# Nanobody mutations against GlpE

The target is the thiosulfate sulfurtransferase GlpE from Pseudomonadota.

Target sequence: MPEIEIKDIRPDEAFELQREDPNAVIVDVRTTMEYQYVGHPAGALHVPWMEAPEWRVLPDFAERIRQALRHHAPVEDVTVMTICRSGKRSRAAAEALAKHGFKRLYNVAEGFEGDLDAHKRRGRINGWRQRGLPWEQS

Starting nanobody, numbered sequentially along the chain: EVQLVESGGGLVQPGGSLTLSCAASGSTYGISRMAWYRQAPGKKRELVAGIFGGRRTEYADSVKGRFTISRDNAKNSVYLQMNSLRAEDTAVYYCAVKRLGNLDTEHWGQGTLVTVSS

All structures and binding effects here are computed, and none of these binders was made or measured.

## Step 1: L100D

Problem: The starting nanobody is the first template, the best design so far. What does L100D, in its CDR3 loop, do?

Solution: The mutation is predicted to be harmful. Binder L100 rests against target V25 and H72, whereas the aspartate variant has no reliable modelled placement. A short, charged side chain probably pays too much for leaving water to sit beside a nonpolar valine.

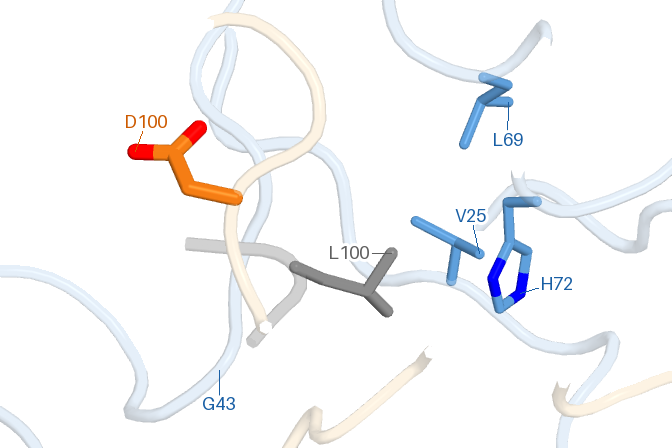
L100D laid onto the template's pose, with the old side chain gray, the new one orange and target V25, G43, L69 and H72 blue. Only one of the repeated predictions is pictured each time, with dashes for its possible hydrogen bonds; only those that persist from model to model count as bonds in the text.

## Step 2: G101L

Problem: How does G101L, which gives the next CDR3 residue a branched side chain, compare with the template?

Solution: It comes out behind in the prediction. Binder G101 only grazes target Y35, G43 and A44, and with leucine the arrangement of the complex becomes uncertain. The loop may run too close to the target to fit a side chain this large.

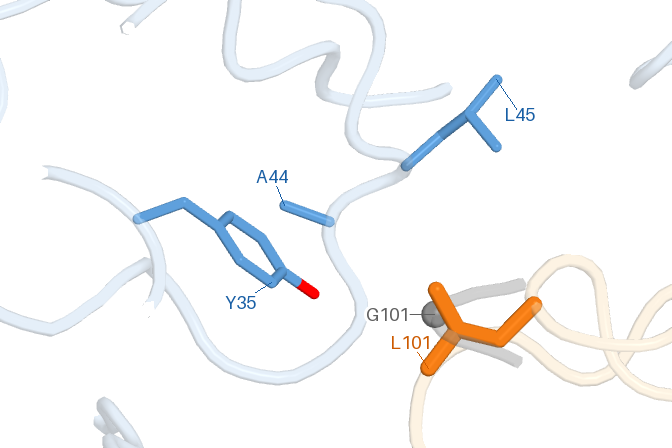
G101L with target Y35, A44 and L45.

## Step 3: L100V

Problem: L100V keeps binder position 100 hydrophobic but shortens it. What follows?

Solution: The result is a predicted loss. Leucine's contacts with target V25 and H72 give way to a model too uncertain to interpret. Hydrophobic character alone seems insufficient, perhaps because valine branches near the backbone and lacks the reach.

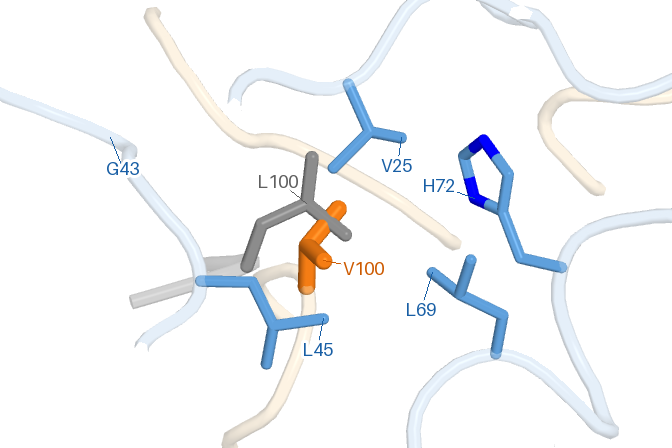
L100V with target V25, G43, L45, L69 and H72.

## Step 4: L100K

Problem: How does the long, positively charged side chain of L100K fare in CDR3?

Solution: This variant is inferior by the score, so the template keeps leucine. No dependable contacts replace those with target V25 and H72. Lysine has length, but its charged tip probably suits this partly nonpolar site poorly, as aspartate's opposite charge seems to.

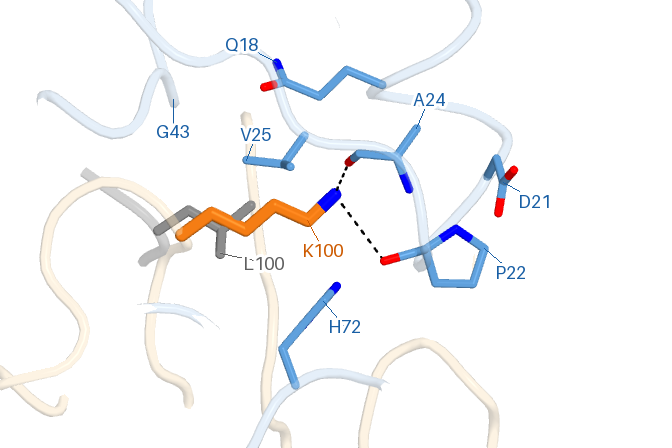
L100K with target residues including Q18, D21, V25 and H72.

## Step 5: Y29T

Problem: In CDR1, Y29T keeps a hydroxyl group and removes the aromatic ring. What is the effect?

Solution: Threonine falls behind in the prediction. Binder Y29 lies against target F15, A42 and P134, while the variant cannot be positioned with confidence. Those three nonpolar residues plausibly need a broad ring to cover them, which a small polar side chain cannot supply.

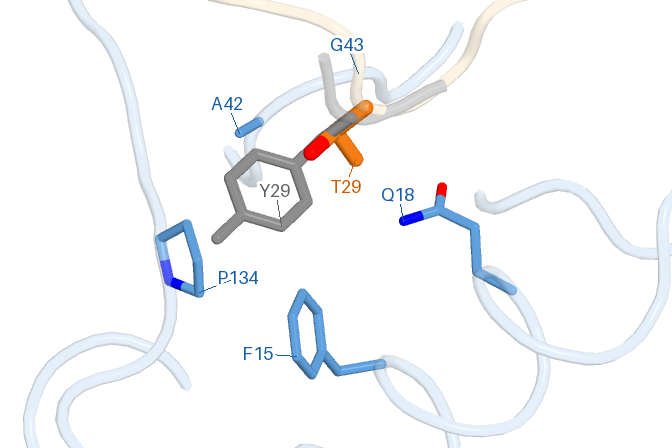
Y29T with target F15, Q18, A42, G43 and P134.

## Step 6: G53W

Problem: What happens when G53W swaps the smallest residue for the largest in CDR2?

Solution: The prediction is about level, and the template keeps glycine. Binder G53 skims target P22, N23 and H72, and tryptophan settles against P22 and H72. There appears to be room for bulk here, but the contacts do not explain why the added packing brings no benefit.

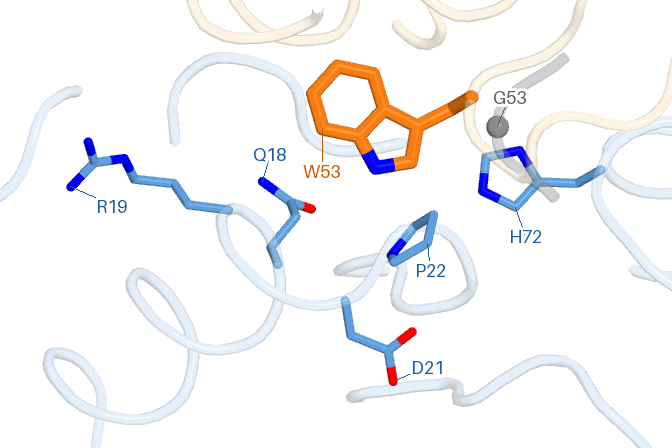
G53W with target Q18, R19, D21, P22 and H72.

## Step 7: Y29H

Problem: Y29H puts a smaller, more polar ring in CDR1. How does it compare?

Solution: It is predicted to be harmless, though no real advance, so Y29 stays. Histidine meets the same target residues as tyrosine: F15, A42 and P134. Set beside Y29T, this suggests that a flat ring matters more than the hydroxyl.

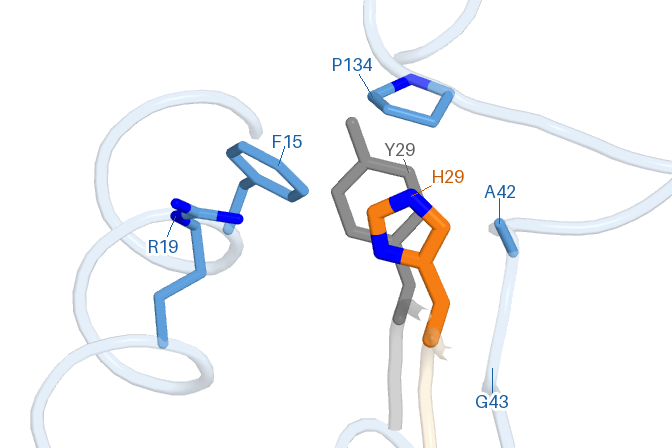
Y29H with target F15, R19, A42, G43 and P134.

## Step 8: G30F

Problem: What comes of adding an aromatic ring at the neighbouring CDR1 position with G30F?

Solution: A predicted loss follows. Binder G30 makes only glancing contact with target G43, and the phenylalanine variant finds no convincing fit. The ring may crowd the interface, or the loop may need a backbone shape that glycine adopts most easily.

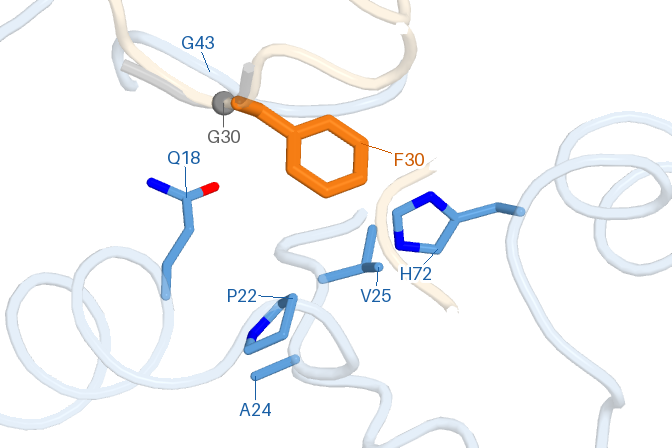
G30F with target Q18, P22, A24, V25, G43 and H72.

## Step 9: Y29D

Problem: How does the design respond to Y29D, which places an acid in CDR1?

Solution: It is inferior to the template by the score. Tyrosine covers target F15, A42 and P134, but aspartate leaves no trustworthy placement to inspect. Like threonine it lacks a ring, and its charge is probably unwelcome on this nonpolar patch.

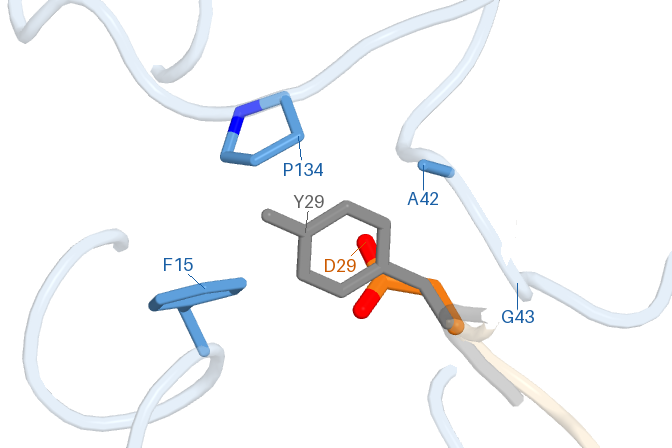
Y29D laid onto the template's pose, with target F15, A42, G43 and P134.

## Step 10: G101W

Problem: G101W introduces a broad indole ring into CDR3. Which way does the prediction move?

Solution: The variant comes out behind. Glycine sits lightly by target Y35, G43 and A44, and with tryptophan the binder's position is unresolved. Together with G101L, this points to limited space for large side chains, whether aliphatic or aromatic.

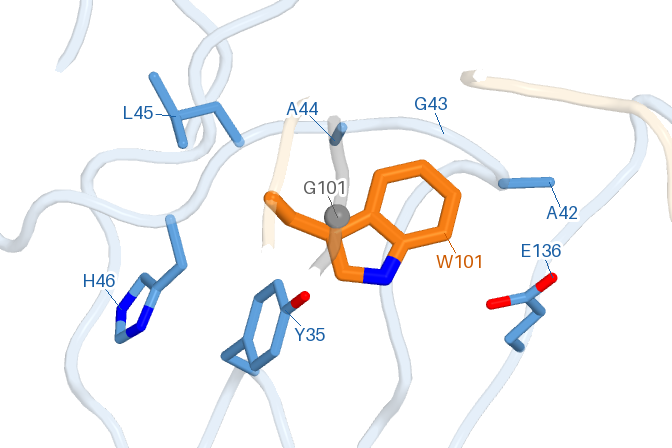
G101W laid onto the template's pose, with target residues including Y35, G43, A44 and H46.

## Step 11: L100F

Problem: What does L100F, an exchange of aliphatic for aromatic in CDR3, bring?

Solution: It brings a large predicted gain and becomes the template. Binder F100 retains leucine's contacts with target V25 and H72 and also reaches L45 and the helix residue L69. The ring probably fills a hydrophobic hollow that leucine only partly occupies, which would also account for the losses with valine and the charged residues.

Elsewhere, binder R56 now leans on target H71, and binder S32 loses its hydrogen bond to target H72. That bond appears to be expendable in this setting.

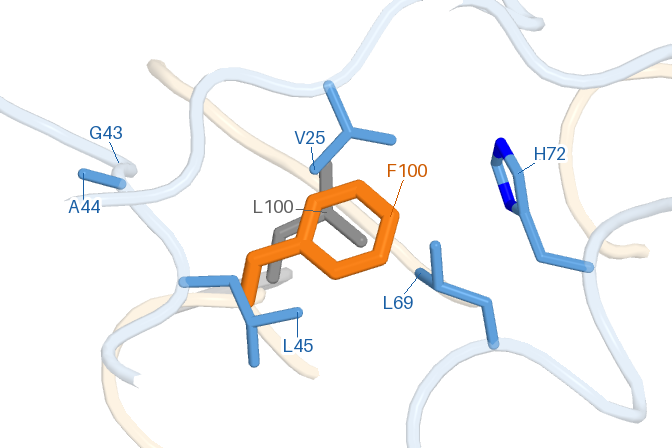
L100F with target V25, G43, A44, L45, L69 and H72.

## Step 12: R56E

Problem: On the template carrying F100, R56E reverses a charge in CDR2. What results?

Solution: The two designs roughly tie in the prediction, and R56 is retained. Arginine lies against target H71; glutamate does so too and adds a hydrogen bond to it. Histidine can donate or accept hydrogen bonds and is often neutral, which may be why either charge is tolerated.

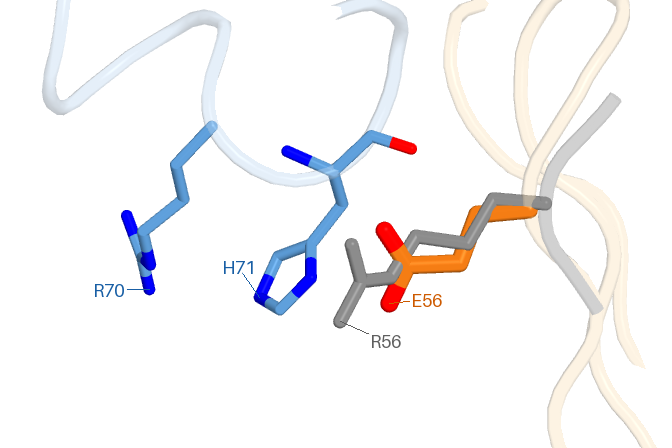
R56E with target R70 and H71.

## Step 13: G101A

Problem: G101A adds a single methyl group beside binder F100. How does it fare?

Solution: It comes out far ahead in the prediction and is carried forward with F100. In the outgoing template, the backbone of binder G101 hydrogen-bonds to target Y35 and to the backbone of A44. Alanine instead nestles against target G43 and forms a backbone-to-backbone hydrogen bond with it.

A methyl may fit where leucine and tryptophan seemed too large, although those were tried before L100F. Alanine also restricts the backbone more than glycine does, which could steady the loop.

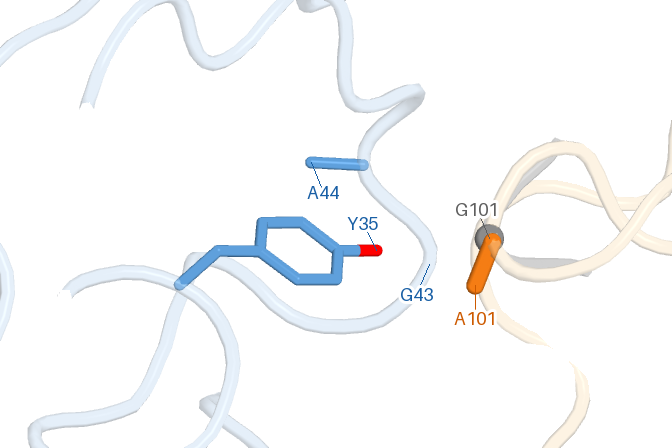
G101A with target Y35, G43 and A44.

## Step 14: A101S

Problem: What changes when A101S adds a hydroxyl to the new template's CDR3?

Solution: The mutation is predicted to be about neutral, so alanine remains. Serine preserves both the packing against target G43 and the backbone hydrogen bond to it. Small size seems to count for more than polarity here.

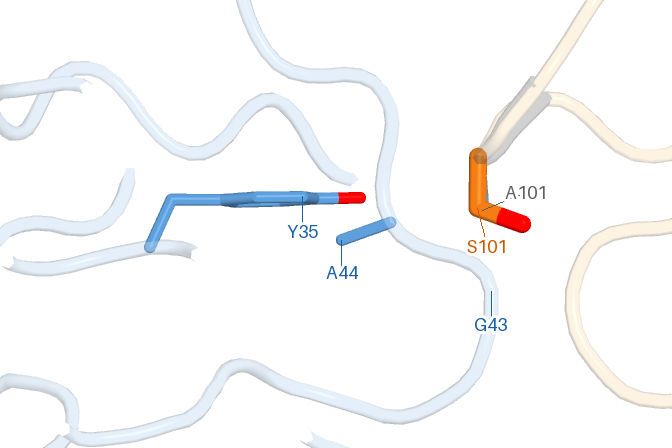
A101S with target Y35, G43 and A44.

## Step 15: G30R

Problem: G30R puts a long, basic side chain in CDR1. How does it compare with the template?

Solution: It is far inferior by the score, and glycine stays. Where binder G30 only brushes target G43, arginine presses on Q18 and G43 and hydrogen-bonds to the backbone of P22 and A24. However, binder Y29 loses contact with target F15, binder R56 loses the hydrogen bond it makes to target H71 in this template, and binder A101 loses its backbone bond to target G43.

Making room for arginine probably shifts the binder at a cost to all three loops. As with G30F, bulk seems poorly accommodated here.

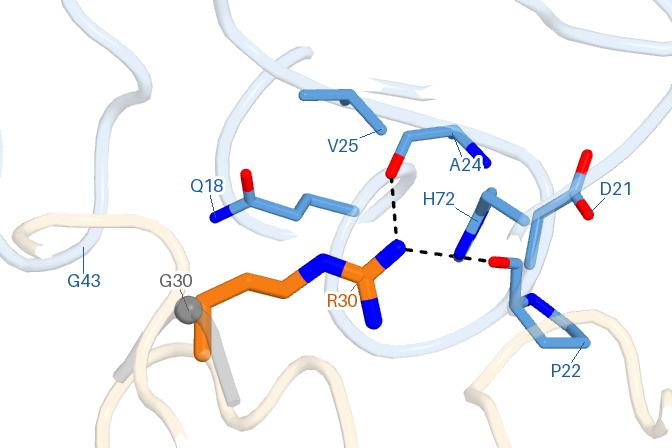
G30R with target residues including Q18, P22, A24 and G43.

## The final design: L100F+G101A

The best design overall is L100F+G101A, far ahead of the start in the prediction. Its interface is modelled with moderate confidence.

Final sequence: EVQLVESGGGLVQPGGSLTLSCAASGSTYGISRMAWYRQAPGKKRELVAGIFGGRRTEYADSVKGRFTISRDNAKNSVYLQMNSLRAEDTAVYYCAVKRFANLDTEHWGQGTLVTVSS

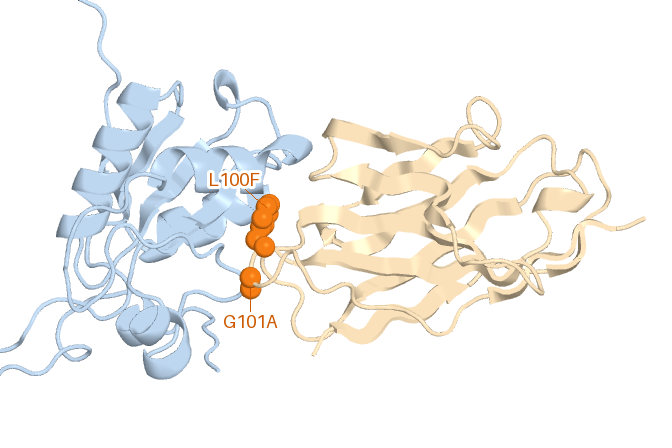
The whole final complex, with the target pale blue, the binder pale orange and the side chains of L100F+G101A as orange spheres.

## What GlpE wants from a binder

In CDR3, the predictions favor a large hydrophobic ring at binder position 100, where phenylalanine spans target V25, L45, L69 and H72. Next to it, they favor alanine or serine at 101, with the backbone bonded to target G43. In CDR1, they favor a ring at 29, tyrosine or histidine, over target F15, A42 and P134.

Binder position 56 accepts arginine or glutamate against target H71, and 53 accepts glycine or tryptophan. The final model also places binder F52 on target H71 and H72, binder L103 on target A68, and binder R99 in a salt bridge with target E136, though no mutation probes these.

The predictions argue against charge or a shorter side chain at 100, small polar replacements for the ring at 29, and bulky residues at 30 or 101.